# Nanobody mutations at the surface of an Aurantimonas toxin

A tyrosine at the end of a helix is the landmark of this site on a toxin from Aurantimonas sp. 22II-16-19i. The starting nanobody rests against it and hydrogen-bonds to its backbone, while also reaching other tyrosines and a loop carrying histidine and proline.

Target sequence, possibly one domain of the toxin: MKIAWSDEKDAILKQQYGFGFDRVVVALSAERLLDERAHPNRVRYPHQYQWIVEIDGYAWVVPFVRRADGVFFKTMYPSRKATKHYLESRK

Starting nanobody: QVQLVESGGGSAQPGGSLRLSCAVSGSLDNIESGGWFRQAPGKQRELVARILSDETNTNYADSVKGRFTISRDNGWNTVYLQSNSLKPEDSAVYYCNVVQETPDGWGVYNYWGQGTQVTVSS

Every structure and outcome here comes from computational prediction, and no binding has been measured. Residues are numbered sequentially along each chain, without an antibody numbering scheme. Each round mutates the current lead, which at first is the starting nanobody.

## Round 1: V99N

Binder V99, in CDR3, only grazes target helix residues Q16 and Y17. Predicted binding strength for V99N is lower than for the current lead.

The asparagine is just as peripheral. Binder N97 loses its hydrogen bond to target Q16, although binder E101 gains one to target S79. The new amide may give up water without finding a partner.

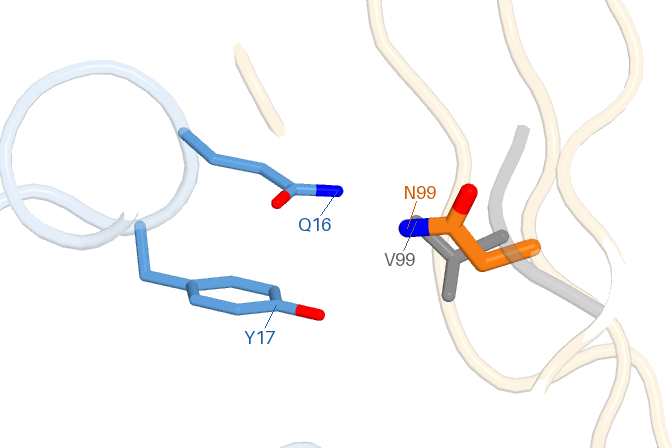
V99N beside target Q16 and Y17, with the old side chain in gray, the new one in orange and target residues in blue. The close-ups each come from a single predicted structure, whose polar contacts are dashed; the text goes by what most predictions agree on, which may be fewer bonds.

## Round 2: D54P and N57E

In CDR2, binder D54 lies against target Y58, and binder N57 hydrogen-bonds to the backbone of target D56. The pair's computed effect on binding is strongly unfavorable.

No reliable pose emerges. Proline could distort the loop and glutamate could repel target D56, but their contributions cannot be separated.

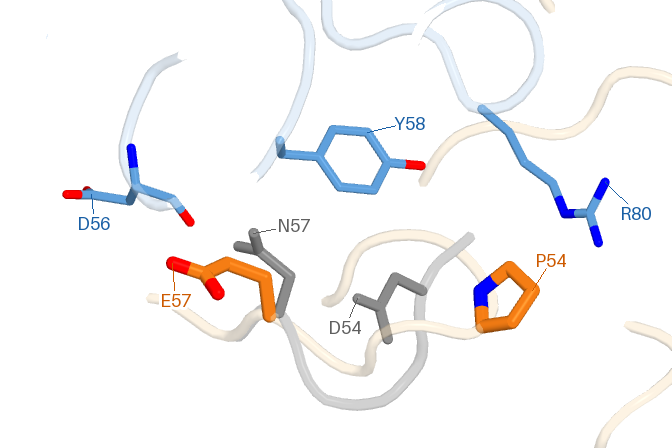
D54P and N57E with target D56, Y58 and R80.

## Round 3: N59I

Binder N59, also in CDR2, hydrogen-bonds to the backbone of target Y17. The modelled affinity of N59I roughly equals that of the current lead, and the mutation is not kept.

Isoleucine cannot make that bond and only brushes target Y17 and F19. The bond therefore seems dispensable, at least with a neutral replacement.

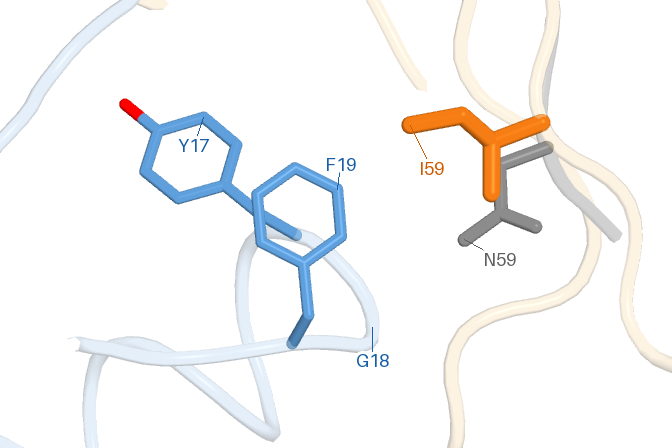
N59I beside target Y17, G18 and F19.

## Round 4: N57W and W106T

Binder N57 bonds to the backbone of target D56, while W106, in CDR3, spreads across target R37 to P40 and Q48 to Q50. Together, N57W and W106T are predicted to make binding much weaker.

The nanobody cannot be placed with confidence. Lost aromatic surface in CDR3, added bulk in CDR2, or both could be responsible.

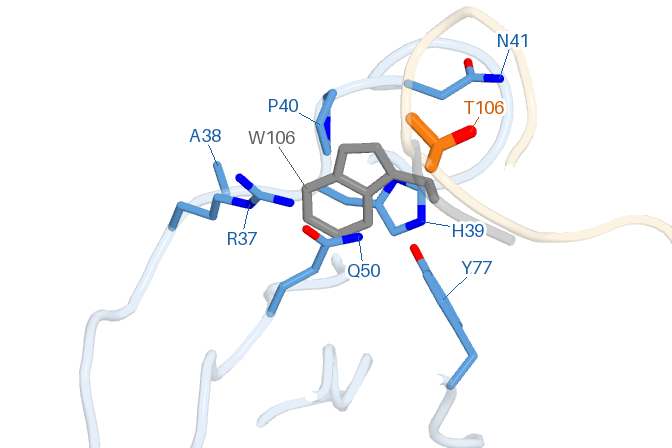
W106T among target residues including R37, H39, P40, Q50 and Y77.

## Round 5: S53A

Binder S53, in CDR2, sits against R80 on a target helix. Computed binding strength for S53A is higher than for the current lead, so the mutation is carried forward.

Alanine keeps the contact, and its backbone now hydrogen-bonds to target R80. Removing a hydroxyl that has no evident partner on the target may let the loop settle more comfortably.

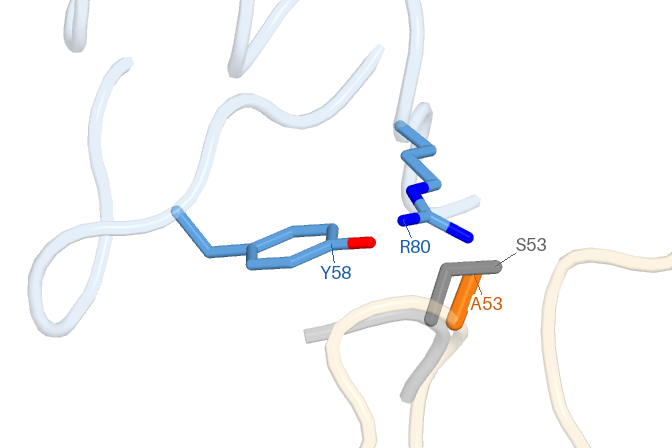
S53A with target Y58 and R80.

## Round 6: D54M and N97S

Binder D54 touches target Y58, and N97, in CDR3, hydrogen-bonds to target Q16. The pair's predicted effect on binding is about neutral, and the current lead stays.

Methionine reaches target Y58, R80 and T83 and adds a backbone hydrogen bond to Y58, while serine scarcely meets Q16. Binder N57 and V99 gain contact with target Y58 and Q16, respectively. The mutations may each do little, or they may cancel.

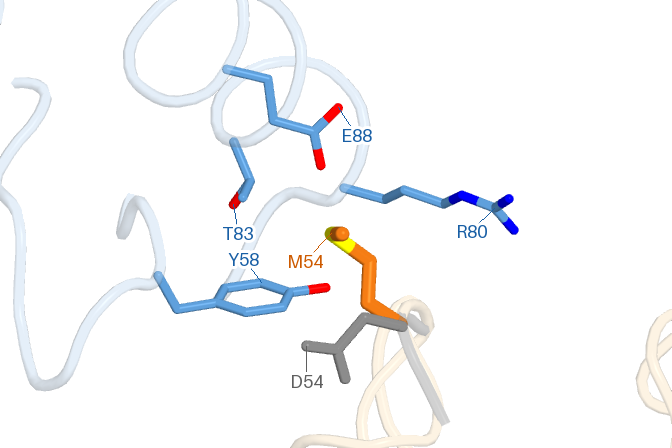
D54M with target Y58, R80, T83 and E88.

## Round 7: N57R

Arginine replaces binder N57, which bonds to the backbone of target loop residue D56. The expected affinity of N57R trails that of the current lead.

Arginine bonds to the backbones of target D56 and G57 and lies against Y58, and binder L47 and R50 gain contacts at target Q15 and Q16. However, binder F37 and N97 lose their contacts with target Q16, and binder E32 leaves target P78. Accommodating the long side chain may shift the nanobody at a net cost.

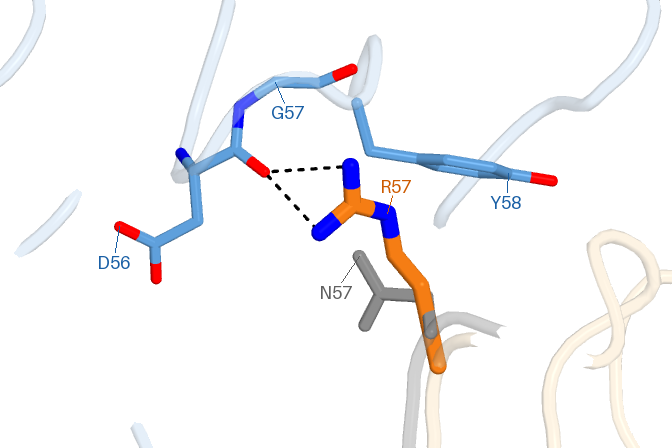
N57R beside target D56, G57 and Y58.

## Round 8: S33T and D54P

Binder S33, in CDR1, lightly touches target Y17 and P78, and binder D54 rests on target Y58. S33T with D54P makes modelled binding weaker.

Threonine now sits against target Y17, and proline keeps the Y58 contact. Binder E32 gains contacts with target Y58 and R80, but binder N57 loses its bond to target D56, and binder E101 switches its hydrogen bond from target Y77 to S79. Proline appears in both this pair and round 2, which makes loop stiffening a suspect, though neither round isolates it.

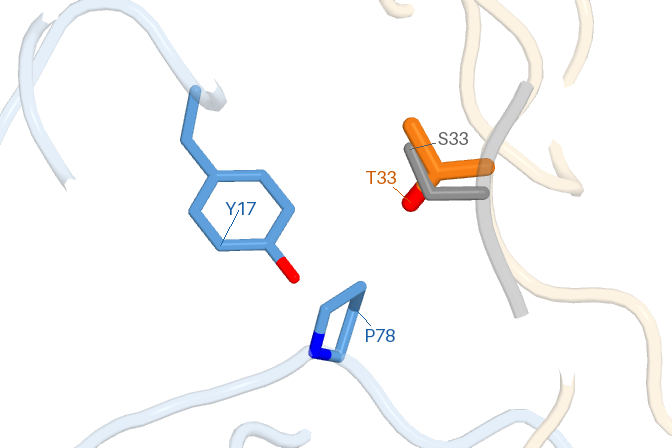
S33T with target Y17 and P78.

## Round 9: A53S and N110D

Binder A53 contacts target R80 and bonds to it through the backbone, while N110, in CDR3, hardly reaches target Q16. The computed effect of A53S with N110D is unfavorable.

Aspartate gains a hydrogen bond to target Q16, but the bond to target R80 disappears, as does that between binder N57 and target D56. Undoing round 5 plausibly explains the decline, leaving the value of N110D unknown.

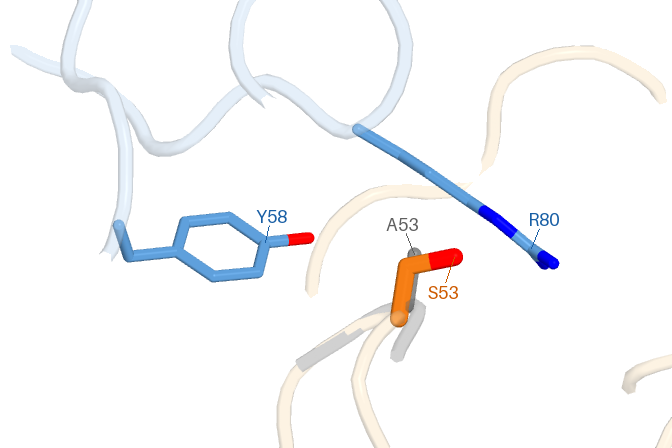
A53S with target Y58 and R80.

## Round 10: D54G and W106F

Binder D54 meets target Y58, and binder W106 covers target A38 to P40 and Q48 to Q50. Predicted affinity with D54G and W106F falls short of the current lead's.

Phenylalanine covers the same residues, and the glycine backbone bonds to target Y58. Binder D104 gains a bond to target H39, while binder N57 loses its bond to target D56. The contacts give no clear explanation, although glycine could make CDR2 too flexible.

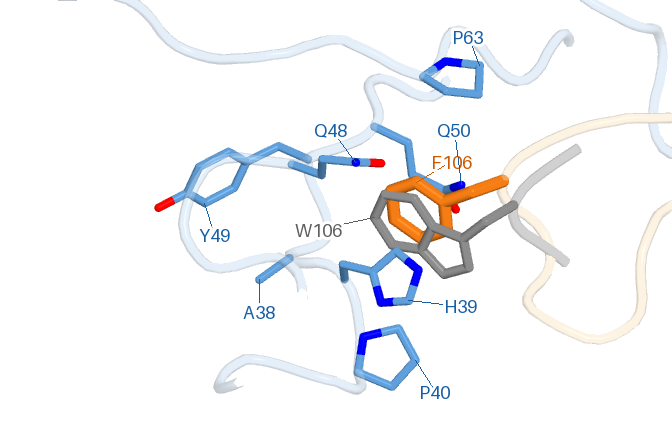
W106F among target residues including H39, P40, Y49 and Q50.

## Round 11: D54M

Binder D54, lying against target Y58, now becomes methionine with no accompanying mutation. D54M is predicted to weaken binding.

Methionine touches target Y58, R80, T83 and E88, its backbone bonds to Y58, and further packing appears elsewhere. The broader contact does not explain the result, but aspartate may better support the loop's shape or suit nearby target R80. Comparison with round 6 suggests that N97S offsets the methionine's cost there.

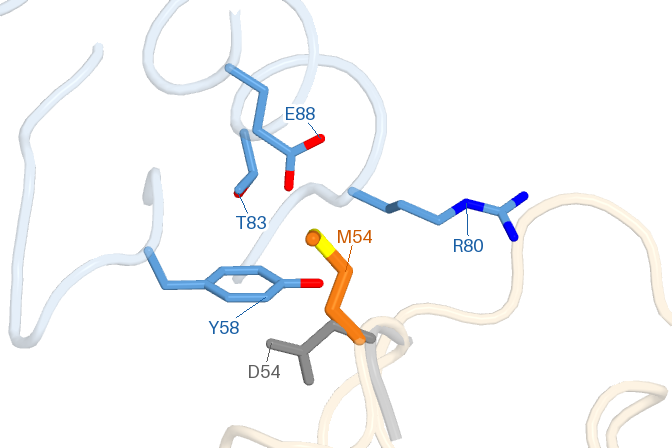
D54M beside target Y58, R80, T83 and E88.

## Round 12: G105R and W106Q

In CDR3, the backbone of binder G105 hydrogen-bonds to target Q50 and Y77, and neighboring W106 lies across the patch around target H39 and Q50. Modelled binding strength for G105R with W106Q is higher than for the current lead, and both mutations are carried forward.

Arginine preserves the backbone bonds, despite approaching the like charge of target K81. Glutamine covers less surface, resting on target H39 and hydrogen-bonding to Q50. In the framework, the backbone of binder R45 now bonds to target Q15, and binder L47 meets target Y17. A directed polar contact and better framework seating may outweigh the lost aromatic packing, but neither mutation can be credited alone.

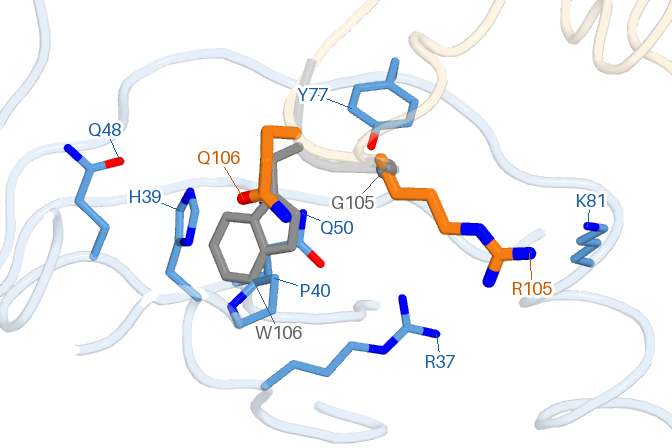
G105R and W106Q among target residues including R37, H39, Q50, Y77 and K81.

## Round 13: A53Q

In the current lead, binder A53 rests against target R80, now without the backbone bond. The predicted effect of A53Q on binding is strongly unfavorable.

Glutamine still touches target R80, and the backbone of binder D54 gains a bond to target Y58. However, the new framework contacts with target Q15 and Y17 vanish, along with binder N57's bond to target D56. Extra bulk here probably levers the nanobody out of position.

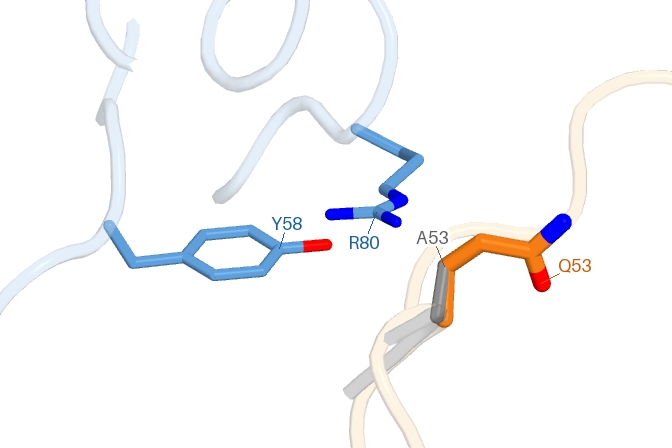
A53Q with target Y58 and R80.

## Round 14: L52M

Binder L52, in CDR2, nestles against target Y58 and P78. The computed affinity of L52M falls far below that of the current lead.

Methionine retains those contacts and reaches target W60. Meanwhile, binder D54 comes near the like charge of target E88, and binder R45 loses its bond to target Q15. Leucine's compact, branched shape may position CDR2 better than a longer, flexible chain does.

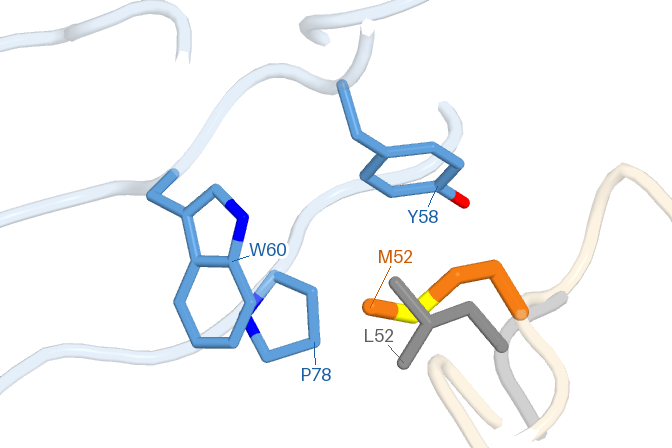
L52M with target Y58, W60 and P78.

## Round 15: A53W

Tryptophan replaces binder A53 at its contact with target R80. A53W is expected to make binding much weaker.

There is no trustworthy pose to inspect. Since alanine also outperforms serine and glutamine, the simplest inference is that this position suits a small, nonpolar side chain.

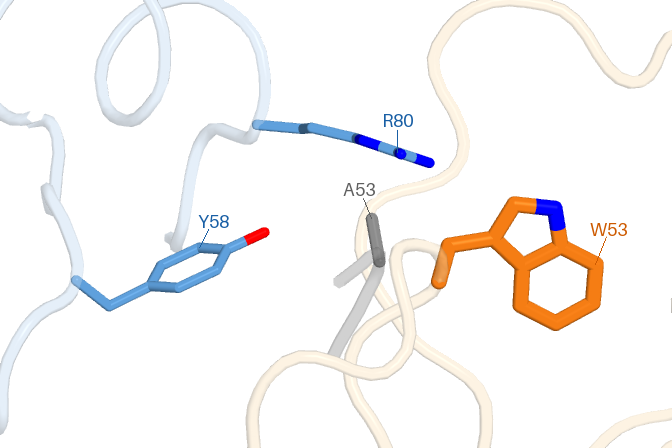
A53W laid onto the earlier design's pose, with target Y58 and R80.

## Round 16: R50L

Binder R50, in CDR2, lies against target Y17 and hydrogen-bonds to its backbone. Predicted binding strength for R50L is higher than for the current lead, and the mutation is kept.

Leucine retains the packing without the bond, and binder N57 also loses its bond to target D56. A hydrophobic side chain probably suits the tyrosine ring while avoiding the cost of partly burying a charge.

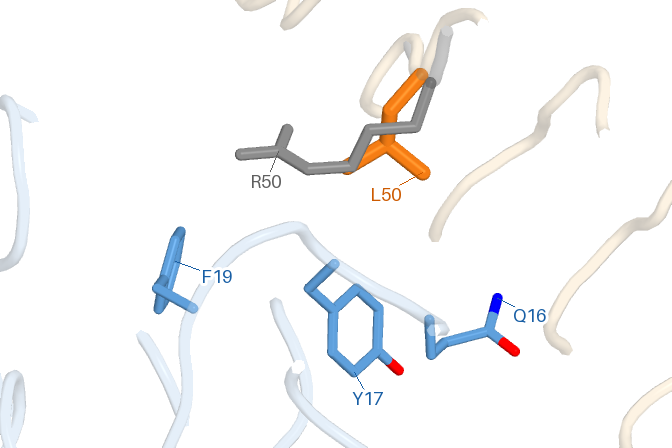
R50L beside target Q16, Y17 and F19.

## Round 17: N59D

Binder N59 still hydrogen-bonds to the backbone of target Y17. The modelled effect of N59D on binding is strongly unfavorable.

No dependable pose results. Because isoleucine is tolerated in round 3, albeit in an earlier design, losing the bond is unlikely to be the whole cause. A negative charge facing backbone carbonyl oxygens is a more plausible problem.

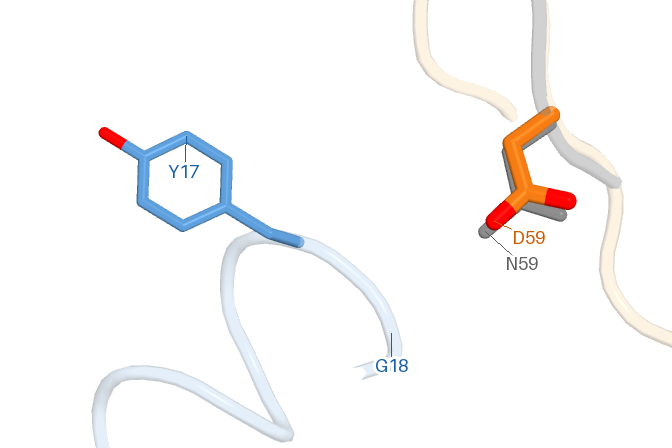
N59D laid onto the earlier design's pose, with target Y17 and G18.

## The design with R50L, S53A, G105R and W106Q

The best design overall comes from round 16. Its predicted binding is far better than the starting nanobody's, and its interface is modelled with confidence.

Final nanobody: QVQLVESGGGSAQPGGSLRLSCAVSGSLDNIESGGWFRQAPGKQRELVALILADETNTNYADSVKGRFTISRDNGWNTVYLQSNSLKPEDSAVYYCNVVQETPDRQGVYNYWGQGTQVTVSS

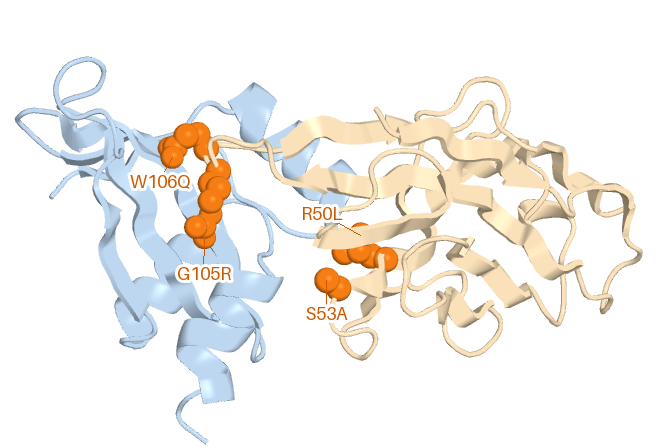
The whole final complex, with the target in pale blue, the binder in pale orange and side chains that differ from the start as orange spheres.

## What this target wants from a binder

Around target Y17, the predictions favor hydrophobic packing from binder L47 and L50 and an uncharged residue at binder position 59. Binder F37 and N97 engage neighboring target Q16, though N97 may be replaceable.

Along target Y58 and P78 to R80, they favor branched leucine at binder position 52, small alanine at 53 and the original D54 and N57. Binder E32 also lies along target P78 to R80, and binder N30 bonds to target K81.

In CDR3, binder E101, V108 and the backbone at position 105 hold target Y77. Facing target H39 and Q50, the predictions favor polar Q106 together with R105, a preference established only for the pair.

They argue against bulk at binder position 53, methionine at 52 or on its own at 54, arginine at 57, aspartate at 59 and asparagine at 99. Added local contacts often accompany weaker predicted binding, so each mutation is best judged by how the whole nanobody sits afterward.